# Editing an antibody Fv against a Prevotella communis amidase

The starting design is an antibody Fv modelled across helices and neighbouring loops of N-acetylmuramoyl-L-alanine amidase from Prevotella communis. Every structure and every verdict on binding here comes from prediction, not measurement.

Target: MRHIKYIIINDSMPEVSRGKSSNIRIDNLGYHYVINSQGEMLNPIDVSNPANLTLETRNLKPETKHLKPQEVERLNACSIGVKYNGKLSDPRLRPLLLALLNELHQYYPEVTILAKSEYDRYHVRVRKDMNQLRRELSDMI

Starting design: VH: QVQLQESGPGLVKPSETLSLTCAVSGHSISSNQSWGWIRQPPGRGLEWIGSIFNENKQRTNPSLKSRATISVDTSKNQFSLKLNSVTAADTAVYYCARKDPKTLGPSYWGQGTLVTVSS VL: DIQLTQSPSFLSASVGDRVTIICRASQGIYGLLAWYQQKPGKAPKLLIYAAIILQSGVPSRFSGSGSGTEFTLTISSLQPEDFATYYCQQQKSKFWTFGQGTKVEIK

A model of the two together, with the target as the first chain:
């Protein structure tokens, strides 16, 4: 029913952990899939529902990088959201991310896979670590 | 908790269609999960047959894809396997299973049902 | 398309032994490997996924390691309930395959 154009990966870690052992918060809200730091995969939102992503620019002027509310709503309507609570280089967690993305790509072969930080109106941000991830996924086809 | 039960004929004649159904309880089949079929010839290893995601996105083993079809009946909370033009090589225990995105493969299995292809 | 070869195919061991089973893939699989235990007349049971992560409820004597093309399942101290057949499975390709199995028997 939904036409999926994107898989959006949020790999942002909380800047400062509170240092407590309990779950800090449900900052996984709005994501269809979550990979937590313990290596668990969760699926809190059915893919038939829109994502609820919030998009922010990093280190750039807000007036040029923020999407208008209608643009955010359209993005959420055509995206699958993945929250990845680890470093992309983490050898324990990276296989889980690759496996999830590989499976989703098989069901949605025309999607573009982006980090949340790479998505903007001007498409000028490309992360080298995300390029490596995308190359590895391309090898998996 | 999720429970899976295979049903269907235990004996199928060569060249006919093998037809199996998996009844699912404890979980909605239309939820955000993948459902699949695996088989095991007697005394042999496991072979993945195929799976279906979100009721209409399926993948099948390329060695079987022209013969194998997986379908869903959401009103009965069931999914099914049809395997056309069977031969003795299709004799196996057939398992239905739920694929889990966490484990990336089947994590809940039915008990299995033997299907013998014989004239 | 991706072949998985387990070694050994058969293993005879005693309770308390350290048991090691190897799974080799015909190409790199990025750690997308699972291990299953199967007892006679039963469906397989997942032990380890993503090469190294222990499934909930599986005893800590089971561990997985490896990367690239070679992966290992280790049972640190074999127990009577561990005599079974073990299978590896890859999920790199859209067409999943299993290894041929390793039967662990009482010595």
């Amino acid at each position: 029913m939904r036409h999926i154009k994107y898989i959006i990966i949020n790999d942002s870690m909380p800047e400062v952990s509170r240092g407590k052992s309990s779950n800090i918060r449900i900052d996984n809200l709005g994501y269809h899939y979550v990979i937590n730091s313990q290596g668990e995969m969760l699926n809190p939102i059915d893919v038939s529902n829109p994502a609820n992503l919030t998009l922010e620019t990093r280190n750039l002027k807000p007036e040029t990088k923020h999407l208008k509310p209608q643009e955010v709503e359209r993005l959420n309507a055509c995206s699958i959201g993945v929250k990845y609570n680890g470093k992309l280089s983490d050898p324990r967690l990276r296989p889980l991310l690759l496996a999830l993305l590989n499976e989703l790509h098989q069901y949605y072969p025309e999607v573009t896979i982006l980090a949340k930080s790479e998505y903007d109106r001007y498409h000028v941000r490309v992360r080298k670590d995300m390029n490596q991830l995308r190359r590895e996924l391309s090898d998996m086809i | 908790q999720v429970q899976l039960q295979e049903s269907g004929p235990g004996l199928v004649k060569p060249s006919e269609t093998l037809s199996l159904t998996c009844a699912v309880s404890g979980h909605s089949i239309s939820s955000n999960q993948s459902w699949g079929w695996i088989r095991q010839p007697p005394g042999r290893g496991l072979e993945w047959i195929g799976s279906i995601f979100n009721e209409n996105k399926q993948r099948t083993n390329p060695s079987l894809k022209s013969r194998a079809t997986i379908s869903v009946d959401t009103s009965k909370n069931q999914f099914s396997l049809k395997l056309n033009s069977v031969t003795a090589a299709d004799t196996a225990v057939y398992y239905c299973a739920r694929k889990d995105p966490k484990t990336l493969g089947p994590s809940y299995w039915g008990q299995g049902t033997l299907v013998t292809v014989s004239s | 398309d991706i072949q998985l070869t387990q070694s050994p195919s058969f293993l005879s061991a005693s309770v308390g032994d350290r048991v090691t089973i190897i799974c080799r893939a015909s190409q790199g699989i990025y750690g997308l490997l699972a291990w299953y235990q199967q007892k006679p007349g039963k469906a397989p049971k997942l032990l380890i996924y993503a090469a190294i992560i222990l499934q909930s409820g599986v005893p800590s004597r089971f561990s997985g390691s490896g990367s690239g093309t070679e992966f290992t399942l280790t049972i640190s101290s074999l127990q009577p309930e561990d005599f079974a057949t073990y299978y590896c499975q890859q999920q790199k390709s859209k067409f999943w395959t299993f290894g041929q199995g390793t039967k662990v028997e009482i010595k």

Numbering is sequential along each chain, not by an antibody scheme. The light chain covers target Pro95, Leu96 and Met140, while the heavy chain reaches target Met41, Asn43, Glu103 and Tyr107. Each design is compared with the parent sequence, the best so far.

## CDR-H1 and the central hydrophobic patch

The first design carries heavy-chain p.Asn32Gly + p.Ser34Asn. Asn32 hydrogen-bonds to target Asn43 and the Ile45 backbone, while Ser34 grazes target Glu103 and Tyr107. The pair underperforms in silico and is dropped. Asn34 hydrogen-bonds to both those neighbours, but Gly32 only brushes target Asp46, so losing that side chain may outweigh the gain.

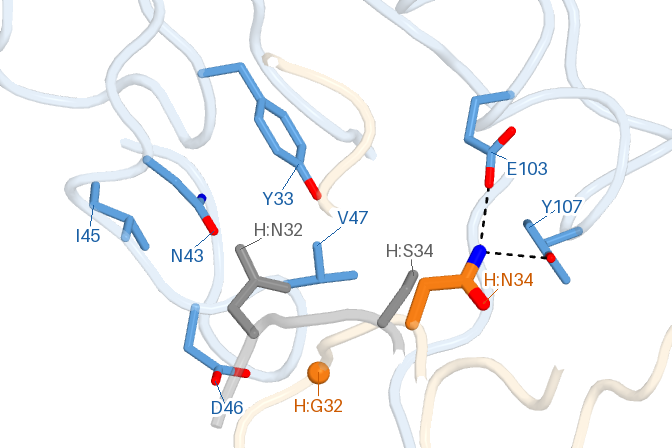
Heavy-chain p.Asn32Gly + p.Ser34Asn near target Asn43, Asp46, Glu103 and Tyr107, with old side chains gray, new ones orange and target residues blue. Dashes in these pictures mark polar contacts in a single prediction; the discussion ignores those that don't recur across predictions.

Next comes heavy-chain p.Leu104Tyr + light-chain p.Gly31Ile + p.Leu32Glu + p.Trp96Arg. Leu104 rests on target Met41 and Ala99, and Leu32 on target Pro95, Ala99 and Met140; the other two hardly make contact. The predicted effect is strongly negative, and the parent sequence stays. No reliable pose emerges, though burying a charged glutamate in this hydrophobic patch is a plausible cost.

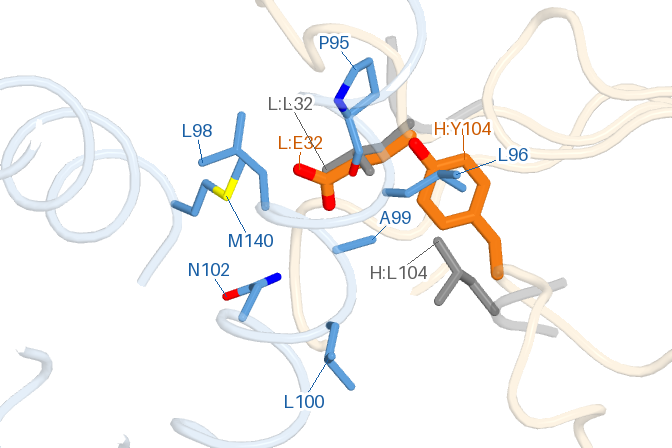
Light-chain p.Leu32Glu + heavy-chain p.Leu104Tyr, laid onto the earlier pose beside target Pro95, Ala99 and Met140.

## The CDR2 loops and their neighbours

Heavy-chain p.Phe53Tyr + light-chain p.Ile53Tyr changes a phenylalanine lying against target Val47, Tyr107 and Tyr108, and an isoleucine touching target Leu96. This design outperforms in silico and becomes the parent sequence. Heavy-chain Tyr53 keeps only target Tyr107, whereas light-chain Tyr53 spans target Gly39, Arg92 and Leu96 and hydrogen-bonds to the Arg92 backbone. That wider reach may help, although neither edit is tested alone.

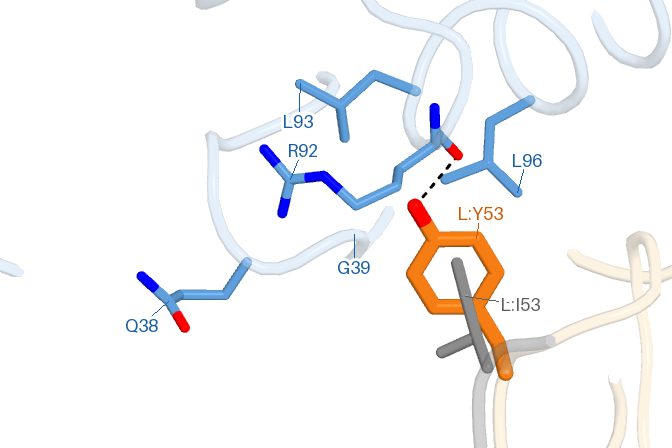
Light-chain p.Ile53Tyr among target Gly39, Arg92 and Leu96.

In heavy-chain p.Asn32Ile + p.Arg59Ser + light-chain p.Gly31Arg + p.Lys92Tyr, the outgoing residues respectively touch target Val47, hydrogen-bond to Gln106, graze Pro95 and form a salt bridge with Asp139. The combination is strongly disfavored by the calculation and discarded. Heavy-chain Ile32 gains target Tyr107 and Tyr108, but Ser59 makes no lasting contact. Target Asp139 loses both its salt bridge and its hydrogen bond from light-chain Tyr30, and the added packing probably cannot repay these polar losses.

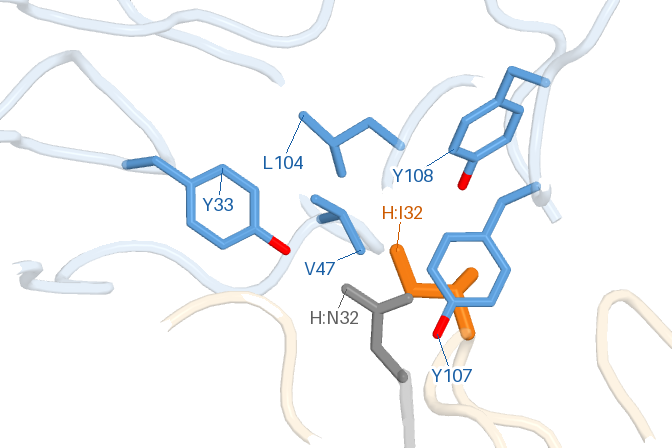
Heavy-chain p.Asn32Ile beside target Val47, Tyr107 and Tyr108.

The following design is heavy-chain p.Lys102Arg + p.Gly105Ile + light-chain p.Gly31Glu + p.Ile52Phe. Lys102 skims target Met41, Gly105 has no stable partner, Gly31 brushes target Pro95, and Ile52 meets target Arg92. The predicted effect is positive, and all four edits enter the parent sequence. Heavy-chain Arg102 now settles on target Met41 and light-chain Glu31 on target Pro95. Light-chain Phe52 retains target Arg92, while heavy-chain Ile105 remains out of contact. Fuller packing may explain the shared gain.

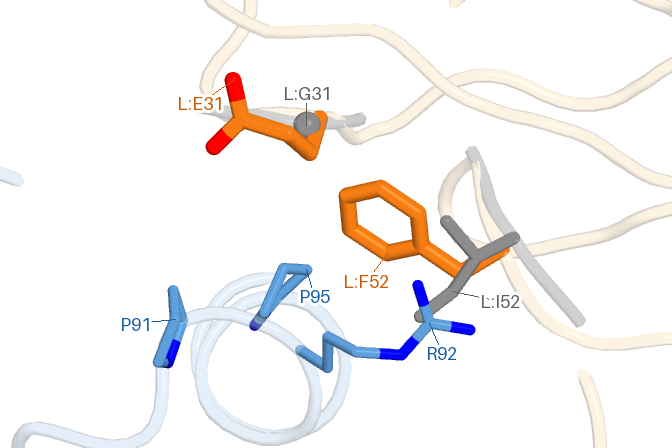
Light-chain p.Ile52Phe + p.Gly31Glu with target Pro91, Arg92 and Pro95.

## Around target Asp139 and Leu96

Heavy-chain p.Tyr53Phe + p.Arg59Phe + light-chain p.Tyr30Leu + p.Lys92Ser involves four polar side chains. The heavy-chain pair hydrogen-bonds to target Gln106, Tyr107 and Tyr108, and the light-chain pair holds target Asp139. The design underperforms in silico and is set aside. Much of the packing survives, but those side-chain hydrogen bonds and the salt bridge vanish. Leaving target Asp139 unpaired is again a possible cause.

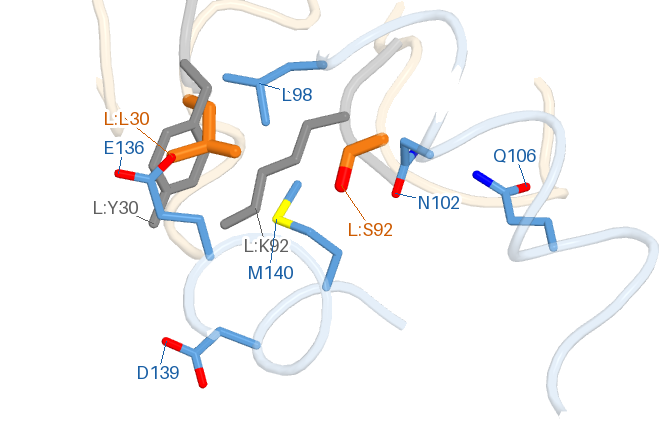
Light-chain p.Tyr30Leu + p.Lys92Ser near target Asn102, Asp139 and Met140.

Another design combines heavy-chain p.Asn32Arg + p.Asn54Phe + light-chain p.Phe52Tyr + p.Tyr53Phe. Asn32 hydrogen-bonds to target Tyr33 and Asn43, and Asn54 grazes target Met1. Both light-chain rings touch target Arg92, with Tyr53 also bonding to the target backbone. The calculation finds little difference, so the parent sequence stands. Light-chain Phe53 lacks those bonds but covers target Gln38, Gly39, Arg92, Leu93 and Leu96, suggesting that the ring matters more than its hydroxyl.

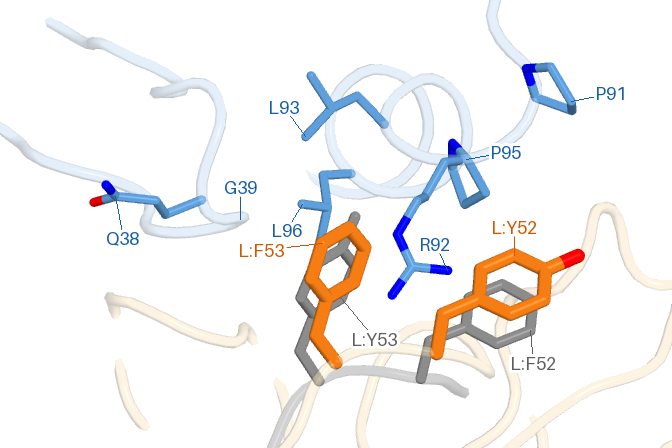
Light-chain p.Tyr53Phe + p.Phe52Tyr beside target Gly39, Arg92 and Leu96.

With heavy-chain p.Tyr53Met + light-chain p.Ala50Val + p.Tyr53Val + p.Ser93Tyr, both CDR2 loops change. The heavy-chain tyrosine contacts target Tyr107 and Tyr108, light-chain Ala50 and Tyr53 share target Leu96, and Ser93 skims target Gln106. This design underperforms by a wide margin in silico and is dropped. Light-chain Val50 adds target Pro95, but Val53 scarcely reaches target Leu96. Valine is probably too short to replace that ring, though the other edits may contribute.

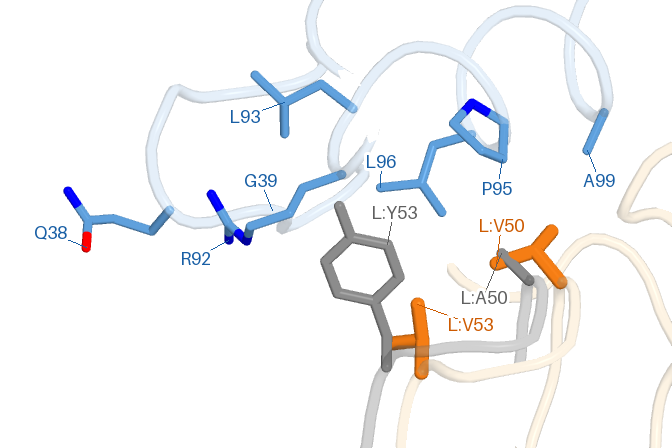
Light-chain p.Tyr53Val + p.Ala50Val near target Arg92, Pro95 and Leu96.

## The CDR1 loops at the rim

Heavy-chain p.Asn32Asp + p.Lys57Ile alters the asparagine bonded to target Tyr33 and Asn43 and a lysine leaning on target Tyr107. The predicted effect is neutral, and neither edit is kept. Ile57 preserves the lysine's contact. Asp32 loses the hydrogen bonds and sits near the like charge of target Asp46, but its retained packing may be enough.

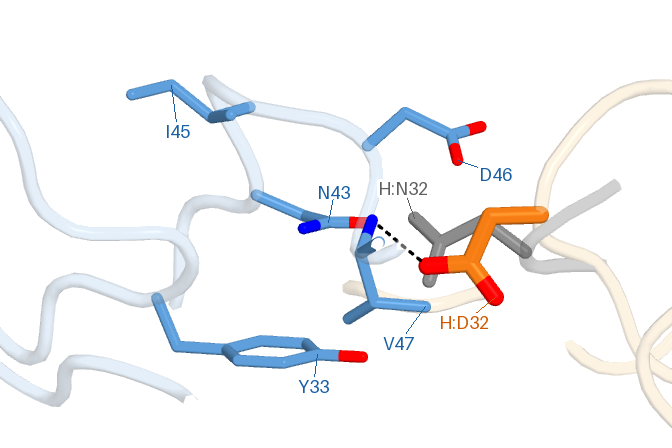
Heavy-chain p.Asn32Asp among target Tyr33, Asn43 and Asp46.

Next is heavy-chain p.Tyr53Leu + light-chain p.Tyr30Val + p.Ala50Val + p.Lys94Thr. On the target, the old residues respectively contact Tyr107 and Tyr108; Leu98, Glu136, Asp139 and Met140; Leu96; and Gln106. In silico, the design roughly ties with the parent sequence, which stays. Light-chain Val30 retains only target Met140, while Val50 spreads over target Pro95, Leu96 and Ala99. That packing may compensate, and light-chain Lys92 is still available to target Asp139.

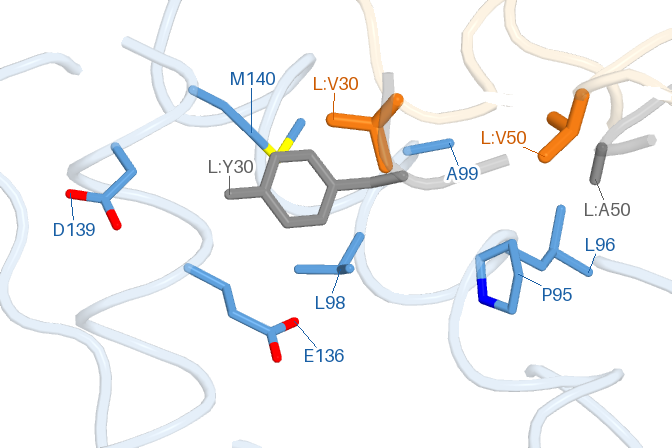
Light-chain p.Tyr30Val + p.Ala50Val with target Leu96, Ala99, Asp139 and Met140.

Heavy-chain p.Asn32Asp + p.Asn56Glu revisits the partner of target Tyr33 and Asn43, along with a residue lacking any steady contact. The calculation has no clear preference, leaving the parent sequence in place. Asp32 hydrogen-bonds to target Tyr33 and the Val47 backbone, and Glu56 reaches target Met1, perhaps offsetting repulsion from target Asp46.

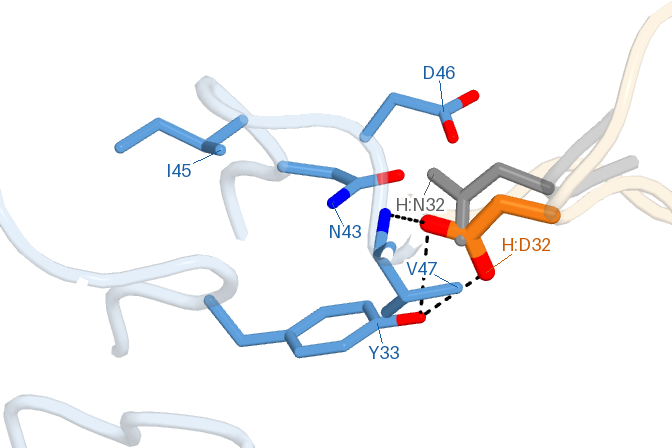
Heavy-chain p.Asn32Asp beside target Tyr33, Asp46 and Val47.

## CDR-H3 and its surroundings

In heavy-chain p.Lys57Ile + p.Pro101Val, the lysine starts against target Tyr107 and the proline just reaches target Met41 and Asn43. Predicted binding is essentially unchanged, and the edits are not retained. Val101 meets target Tyr33 and Asn43, while light-chain packing against target Leu96 and Asp139 thins, so gains and losses may cancel.

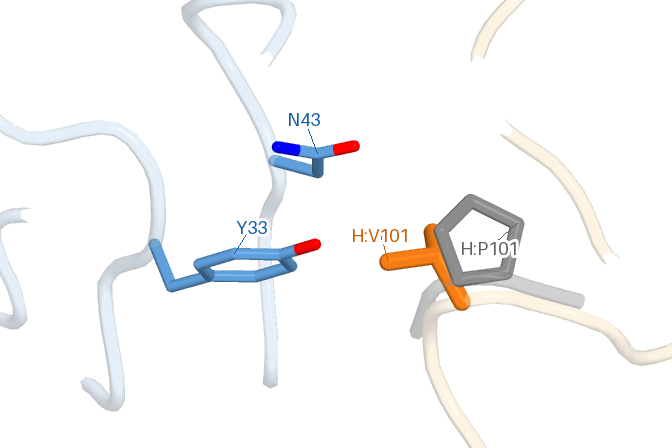
Heavy-chain p.Pro101Val near target Tyr33 and Asn43.

Heavy-chain p.Lys57Asn + p.Leu104Phe + light-chain p.Tyr49Phe + p.Lys94Arg follows. The lysines touch target Tyr107 and Gln106, Leu104 sits on target Met41, Ala99 and Leu100, and Tyr49 hydrogen-bonds to the target Gly39 backbone. The computed outcome is about level, so the parent sequence holds. Heavy-chain Phe104 reaches target Tyr33, Glu103 and Tyr107, possibly balancing the hydrogen bonds lost at light-chain position 49 and heavy-chain Tyr53 and Arg59.

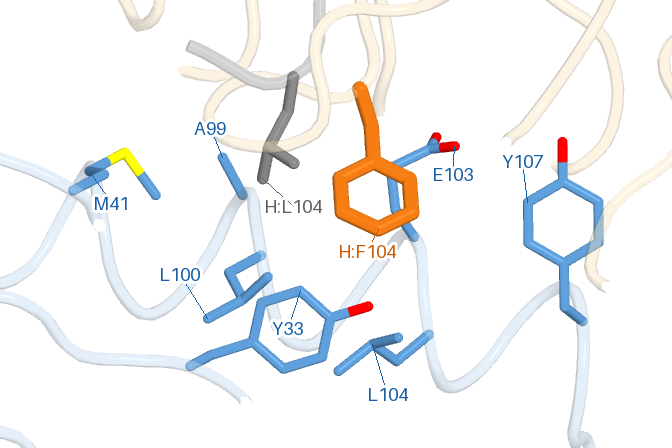
Heavy-chain p.Leu104Phe among target Tyr33, Met41, Leu100 and Tyr107.

Heavy-chain p.Asn32Glu + p.Tyr53Lys + p.Leu104Thr + light-chain p.Tyr49Leu replaces residues whose respective target partners include Asn43, Tyr108, Met41 and Gly39. It is neither favored nor disfavored by the calculation, and is not adopted. Hydrogen bonds disappear, yet the new side chains still lie against target Val47, Tyr107, Met41 and Leu96, respectively. Packing may suffice at these positions.

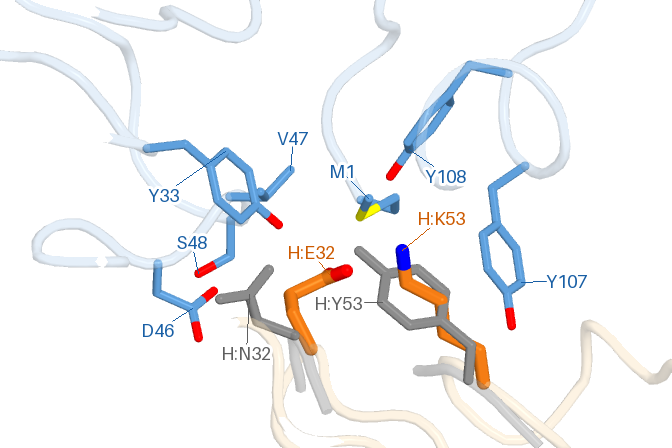
Heavy-chain p.Asn32Glu + p.Tyr53Lys near target Asp46, Val47, Tyr107 and Tyr108.

## The whole interface

The best design carries heavy-chain p.Phe53Tyr + p.Lys102Arg + p.Gly105Ile + light-chain p.Gly31Glu + p.Ile52Phe + p.Ile53Tyr. It far outperforms the start in silico, with a confidently predicted interface.

Final design: VH: QVQLQESGPGLVKPSETLSLTCAVSGHSISSNQSWGWIRQPPGRGLEWIGSIYNENKQRTNPSLKSRATISVDTSKNQFSLKLNSVTAADTAVYYCARKDPRTLIPSYWGQGTLVTVSS VL: DIQLTQSPSFLSASVGDRVTIICRASQGIYELLAWYQQKPGKAPKLLIYAAFYLQSGVPSRFSGSGSGTEFTLTISSLQPEDFATYYCQQQKSKFWTFGQGTKVEIK

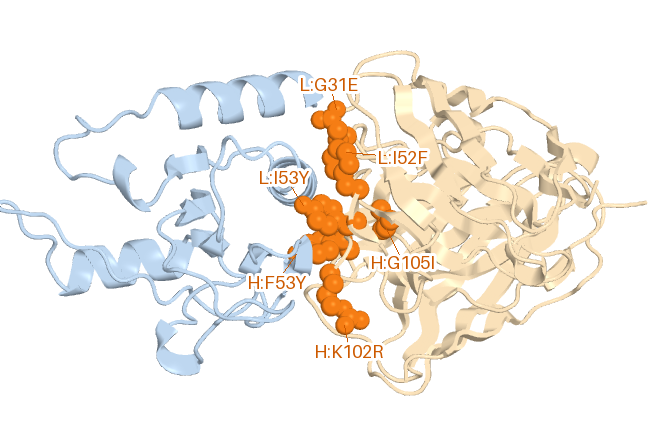
The final complex, with the target pale blue, the binder pale orange and side chains that differ from the start as orange spheres.

The predictions favor an aromatic ring at light-chain position 53, spanning target Gly39, Arg92 and Leu96. They also favor keeping hydrophobic light-chain Leu32 against target Pro95, Ala99 and Met140, positive light-chain Lys92 beside target Asp139, and heavy-chain Arg59 near target Gln106. Because edits always come in groups, these assignments are inferences, and the salt bridge from heavy-chain Lys99 to target Glu103 is never tested.

Heavy-chain positions 32, 53, 57 and 104 accept several side chains that maintain packing. The calculation disfavors combinations that strip heavy-chain position 32 to glycine, put a charge at light-chain position 32, shrink light-chain Tyr53 to valine, or replace light-chain Lys92 and heavy-chain Arg59 together.